# Tuning a helical minibinder against a Campylobacterota nucleotidyltransferase

Target, a nucleotidyltransferase from Campylobacterota (possibly a single domain): MALEKKISDFQNALERLNEAFVKTKEHQNEEEYSFFRDSTIQRFEFTLEIAWKSIKTFLLEQDGIECRSPKACMRDFFSTGYIDEVGIGELLAMIDDRNLATHTYHEALADEIFEHISVYLVILQNIYNTIHTIATSDK

Starting binder, 76 residues: HDEEEETIKAIQIFIRKLIADNRKIWKFLIKLSEGAKDEEKKEQLKELKGAAIDIFIFLLDLLEEVEKEEKEKEEE

The predicted pose of the binder on its target:
Amino acid sequence: MALEKKISDFQNALERLNEAFVKTKEHQNEEEYSFFRDSTIQRFEFTLEIAWKSIKTFLLEQDGIECRSPKACMRDFFSTGYIDEVGIGELLAMIDDRNLATHTYHEALADEIFEHISVYLVILQNIYNTIHTIATSDK
Amino acid sequence: HDEEEETIKAIQIFIRKLIADNRKIWKFLIKLSEGAKDEEKKEQLKELKGAAIDIFIFLLDLLEEVEKEEKEKEEE
């Protein structure tokens, strides 16, 4: 099933992101810190991509809702009641951080984005848990 | 040549400031909602929070459109 594959990829992306985040914190006083930080940001961007595509597949299968962009899928996920008001606000903040990372790179910007990743991990994990729980309950 | 590029970048900075200010309003509305006891005020705050989300999405869309226009001009 297409949703099961998405759920598995989402879980793997979350695990890899958390691993990089933890390693970056462990190496924050080292010369190689910026490589760890930038790897974590790159994994965040990949995880966000997997997340919205998982939402897309989930909404189509669960509610017959077809959305065609990250923001549309996130808005529809909120509108159907799967994420609360705090969650959608942070999801949209993730889009902004992704756009900043793609278009403008500064050490200060990278550090700022990295500081957000602990909150983003919580939100993304909650989205994964919601989709996974509902998908397995409907079986 | 560089004047138009500088203007486009100034517009991007302005839009990002609006995004930041809207996020502050959004967080303030969430805080007010946590303390609201009156059902009419809860519904009004829900509508305002929805509007703030729609504004956030609109500003992100606008920023992406401006960034697309900048890229097209740089490739010329």

The site is a helical surface of the target. Its hydrophobic residues, F78, V86, I88, L92, A93, I95 and L100, lie among basic K71 and R75, acidic E85, E90 and D96, and polar N99 and H103. The binder meets it with helices 1 and 2.

All structures and binding outcomes here are computed, not measured. Each round makes one mutation in the running best, which is initially the starting binder.

## Round 1: D61F

The binder with D61F is predicted to bind far less avidly than the running best. On helix 2, D61 forms a salt bridge with target K71. Phenylalanine cannot pair with that charge, which may explain why the variant has no reliable modelled placement.

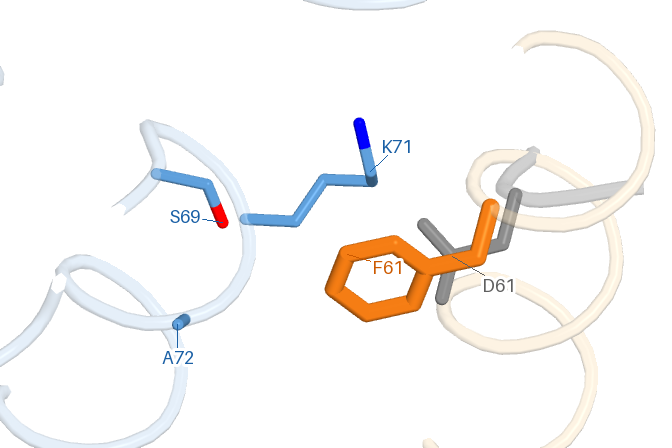
Binder mutation D61F near target S69, K71 and A72, with the old side chain gray, the new one orange and target residues blue. These views use one predicted model apiece and draw its polar contacts as dashes; some don't hold up in repeat predictions, and the text doesn't count them.

## Round 2: E64G

With E64G in place, predicted engagement is much worse. E64, on helix 2, pairs with target K71 and hydrogen-bonds to target N99. Glycine offers neither interaction and may also loosen the helix; how this variant docks is uncertain.

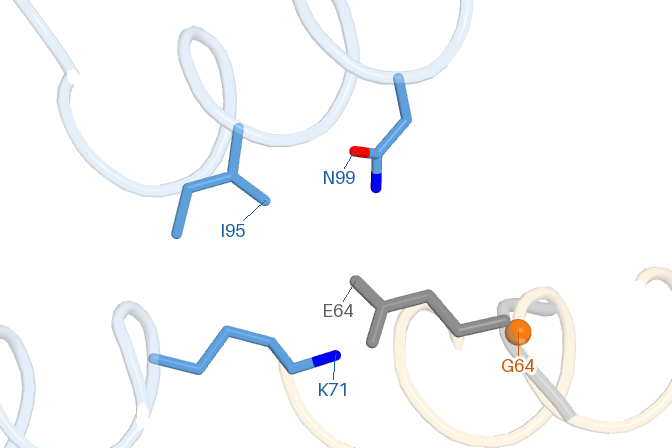
E64G near target K71, I95 and N99.

## Round 3: E64D

In the E64D variant, the modelled hold on the target is essentially unchanged. The shorter aspartate keeps the salt bridge to target K71 but loses the hydrogen bond to N99, suggesting that charge matters more here. The running best keeps E64.

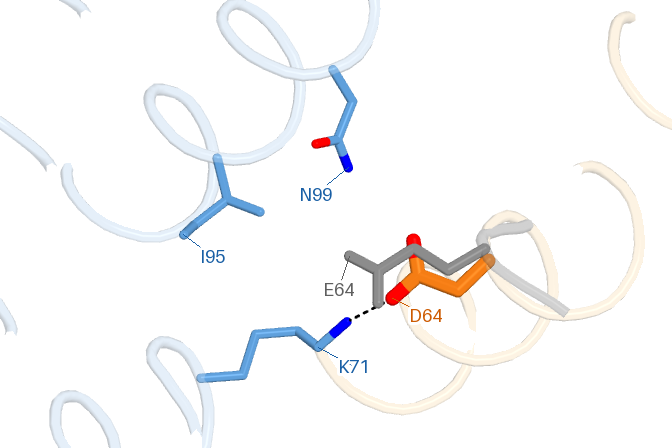
E64D beside target K71, I95 and N99.

## Round 4: K27R

K27R is predicted to improve affinity and is carried forward. On helix 1, K27 has no lasting contact with the target, whereas arginine forms a salt bridge with target E90, plausibly through its longer reach.

Other contacts change too. Binder R23 gains salt bridges to target D96 and D97, binder R16 loses its own to D96, and binder I53 meets target L92. The benefit may come from this wider rearrangement.

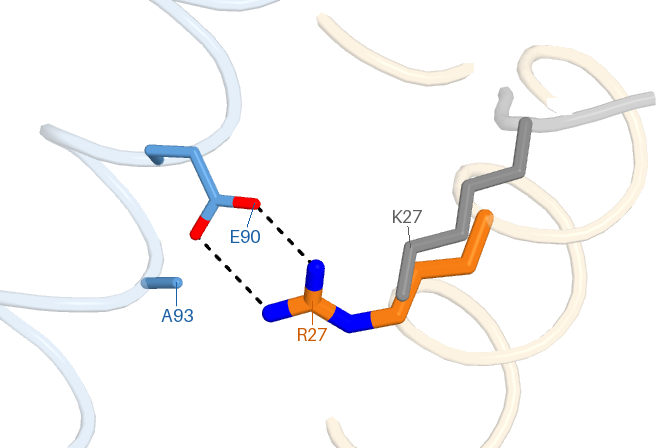
K27R with target E90 and A93.

## Round 5: F56A

Versus the running best, F56A is predicted to be a far weaker binder. F56, on helix 2, lies against target L92, A93 and D96. Alanine probably leaves a gap there, and no dependable binding arrangement emerges.

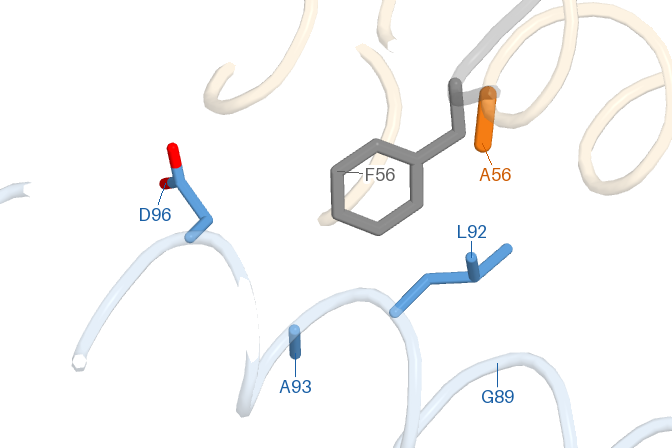
F56A facing target G89, L92, A93 and D96.

## Round 6: W26F

W26F is expected to raise affinity and joins K27R in the running best. On helix 1, the tryptophan rests against target V86, G89 and E90; the phenylalanine rests against E85 instead.

Binder I30 also reaches target E85, R16 regains D96, and R23 pairs with E90, while R23 leaves A93 and D96 and I19 leaves D96. The smaller ring may let helix 1 settle more comfortably.

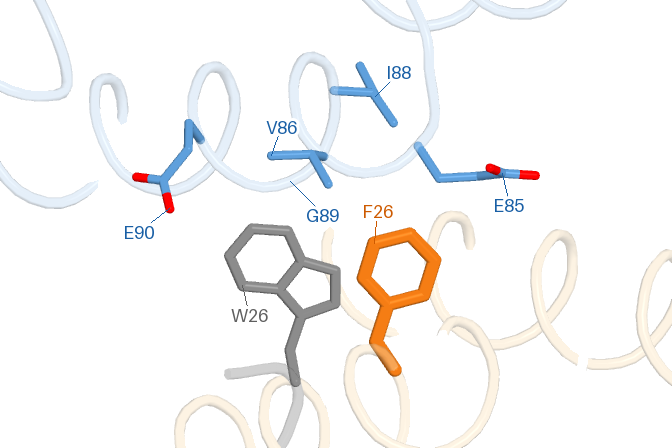
W26F among target E85, V86, I88, G89 and E90.

## Round 7: L60H

The binder with L60H should, by prediction, bind far less avidly. L60, on helix 2, nestles among target K71, L92, I95 and D96. A polar ring probably suits this partly hydrophobic hollow poorly, and the variant cannot be placed with confidence.

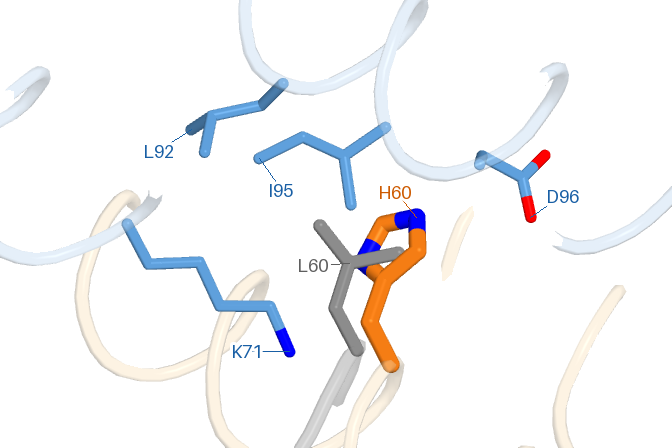
L60H among target K71, L92, I95 and D96.

## Round 8: K49I

With K49I in place, modelled engagement is much worse. K49, on helix 2, both lies along target E85 and forms a salt bridge with it. Isoleucine keeps only the nonpolar contact, so the missing charge is a likely cause. Binder F26 also loses target E85, I53 loses R75, and R23 turns from E90 toward A93, D96 and D97.

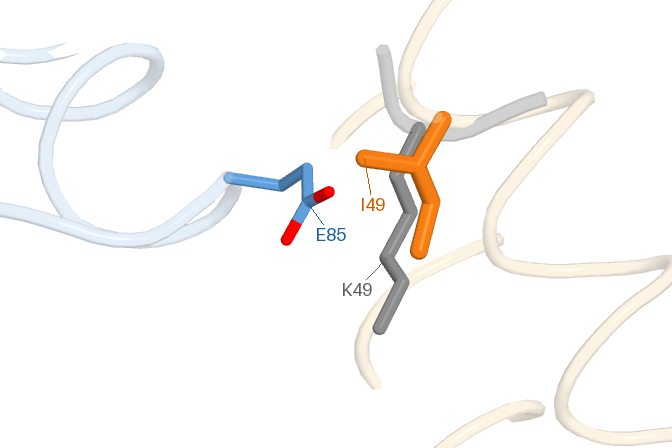
K49I beside target E85, with the old binder laid onto the new pose.

## Round 9: R16D

In the R16D variant, the predicted hold is far weaker. R16, on helix 1, pairs with target D96 and leans against L100. Aspartate puts a negative charge close to D96, where repulsion is likely, and binder L60 loses touch with target I95.

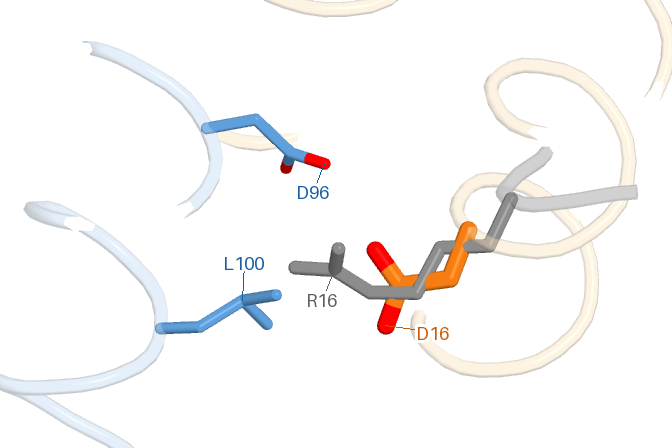
R16D near target D96 and L100.

## Round 10: D54Q

D54Q weakens predicted affinity. D54, on helix 2, forms a salt bridge with target R75, and neutral glutamine finds no stable partner. The binder shifts: R16 loses target D96, I30 loses E85, and R23 trades E90 for A93, D96 and D97.

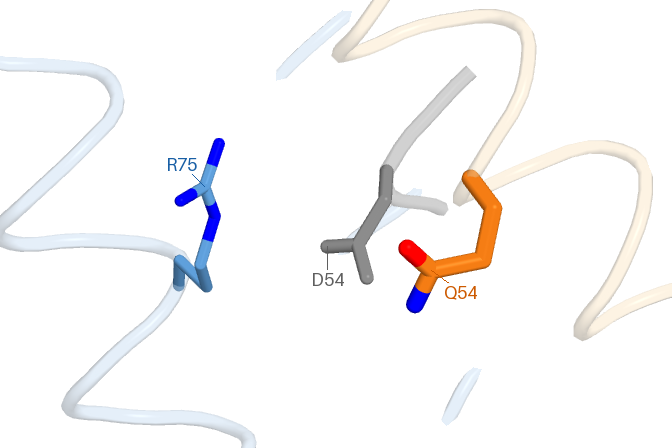
D54Q opposite target R75.

## Round 11: R23H

Versus the running best, R23H is predicted to be a much weaker binder. R23, on helix 1, pairs with target E90. Histidine is shorter and mostly uncharged, so it probably cannot take over, and the variant's position on the target is uncertain.

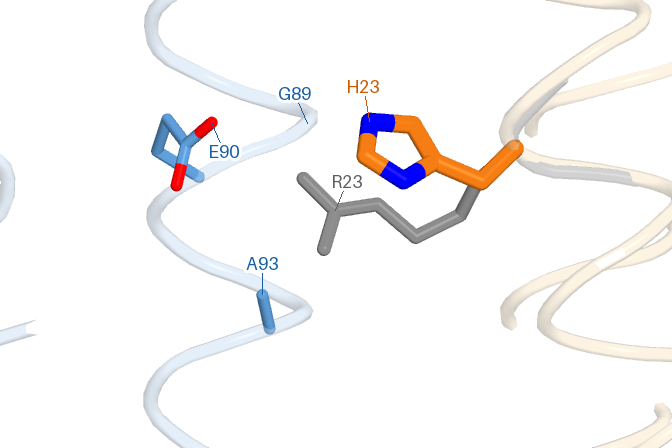
R23H near target G89, E90 and A93, with the variant laid onto the earlier design's pose.

## Round 12: D54N

D54N is expected to lower affinity sharply. Asparagine has nearly the shape of aspartate, yet the link to target R75 disappears, pointing to a need for negative charge. Binder I53 also loses R75, and new contacts from F26 to target G89 and I30 to V86 apparently do not compensate.

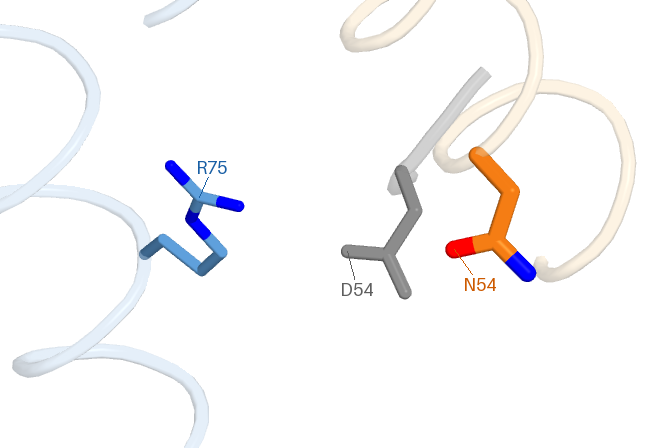
D54N opposite target R75.

## Round 13: R23D

The binder with R23D is predicted to bind less avidly. The salt bridge to target E90 goes, aspartate makes no persistent contact, and binder F56 loses target A93. Both substitutions at 23 suggest that positive charge helps, though the contacts do not explain why reversing it costs less than histidine.

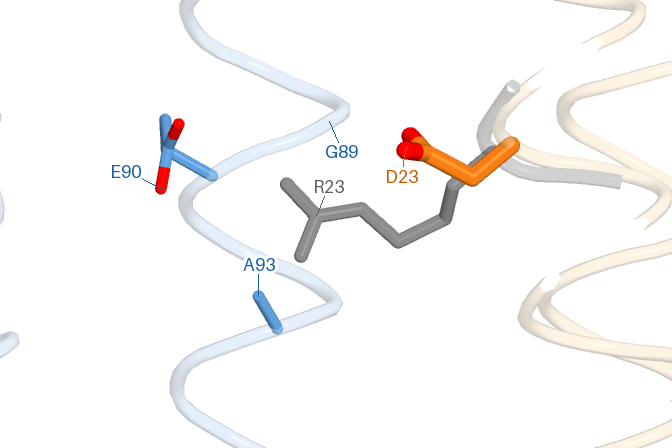
R23D near target G89, E90 and A93.

## Round 14: D54H

With D54H in place, predicted engagement is worse. Histidine does not hold target R75, and the binder shifts with the same contact changes as for D54Q. Every replacement here removes the acid and loses ground, although why asparagine loses most remains unclear.

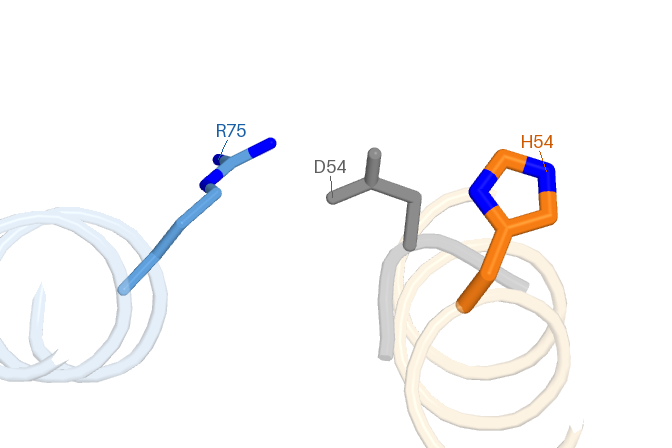
D54H opposite target R75.

## Round 15: E67Y

In the E67Y variant, the modelled hold is stronger, and the mutation is carried forward. On helix 2, E67 only grazes target H103, while tyrosine lies against both N99 and H103. Binder E70 now touches and hydrogen-bonds to H103, although F56 loses target A93. The broad ring plausibly extends the interface at this end.

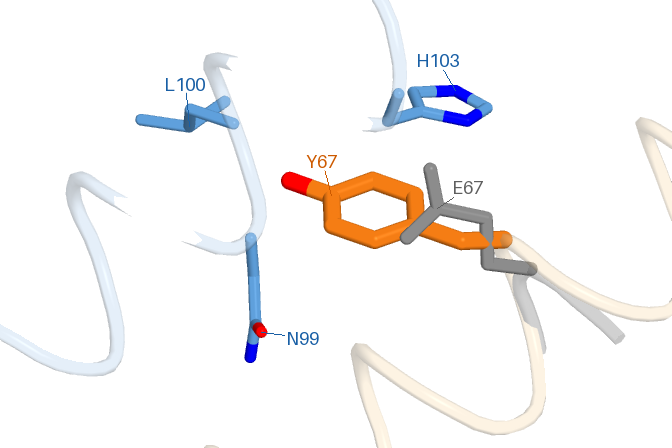
E67Y beside target N99, L100 and H103.

## Round 16: R16N

R16N leaves predicted affinity about as it is, and R16 stays. Asparagine gives up the contacts with target D96 and L100 at little apparent cost. This suggests that R16D suffered more from repulsion than from losing arginine, although that round preceded E67Y.

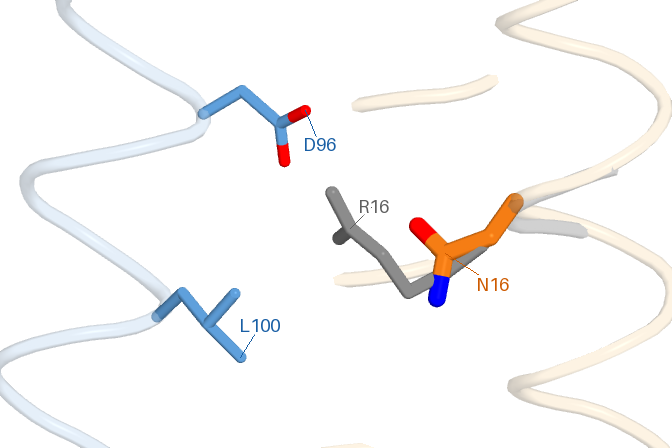
R16N near target D96 and L100.

## Round 17: F26Y

Versus the running best, F26Y is predicted to be about an equally good binder. Tyrosine keeps the ring contact with target E85 and adds a hydrogen bond to its backbone. That bond may only repay the cost of taking the hydroxyl out of water. F26 is retained.

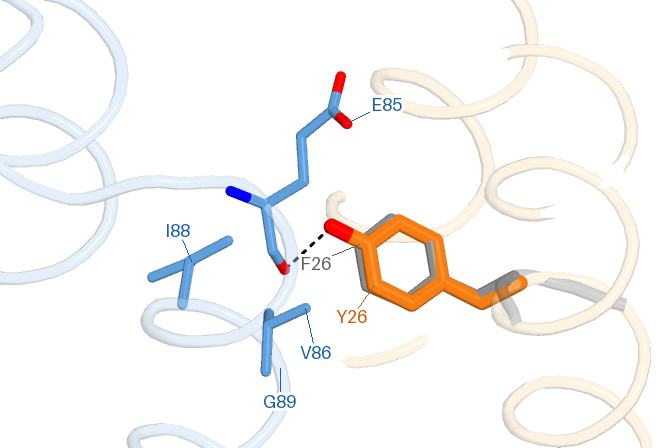
F26Y among target E85, V86, I88 and G89.

## The resulting design

The best design overall carries W26F, K27R and E67Y: HDEEEETIKAIQIFIRKLIADNRKIFRFLIKLSEGAKDEEKKEQLKELKGAAIDIFIFLLDLLEEVYKEEKEKEEE

It is predicted to bind far better than the starting binder, with a confidently modelled interface. R27's salt bridge to target E90 is not among the final contacts, so its lasting role is uncertain.

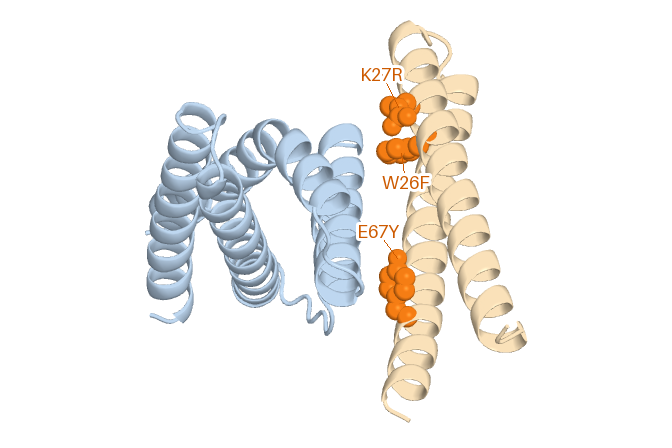
The final complex, with the target pale blue, the binder pale orange and side chains that differ from the start as orange spheres.

## What this target wants

The predictions favor a hydrophobic center on helix 2, with binder F56 against target L92 and binder L60 against L92 and I95. Binder I53 and I57 extend this surface but were never varied.

Around that center, they favor complementary charges: acids at binder 54 for target R75 and at 61 and 64 for K71, and bases at binder 49 for target E85 and at 23 for E90. Position 64 accepts either acid. At the edges, they prefer phenylalanine or tyrosine to tryptophan at 26, arginine to lysine at 27, and tyrosine at 67 against target N99 and H103.

They disfavor shrinking F56, making L60 polar, removing those complementary charges, or placing an acid at 16 beside target D96, where neutral asparagine is tolerated.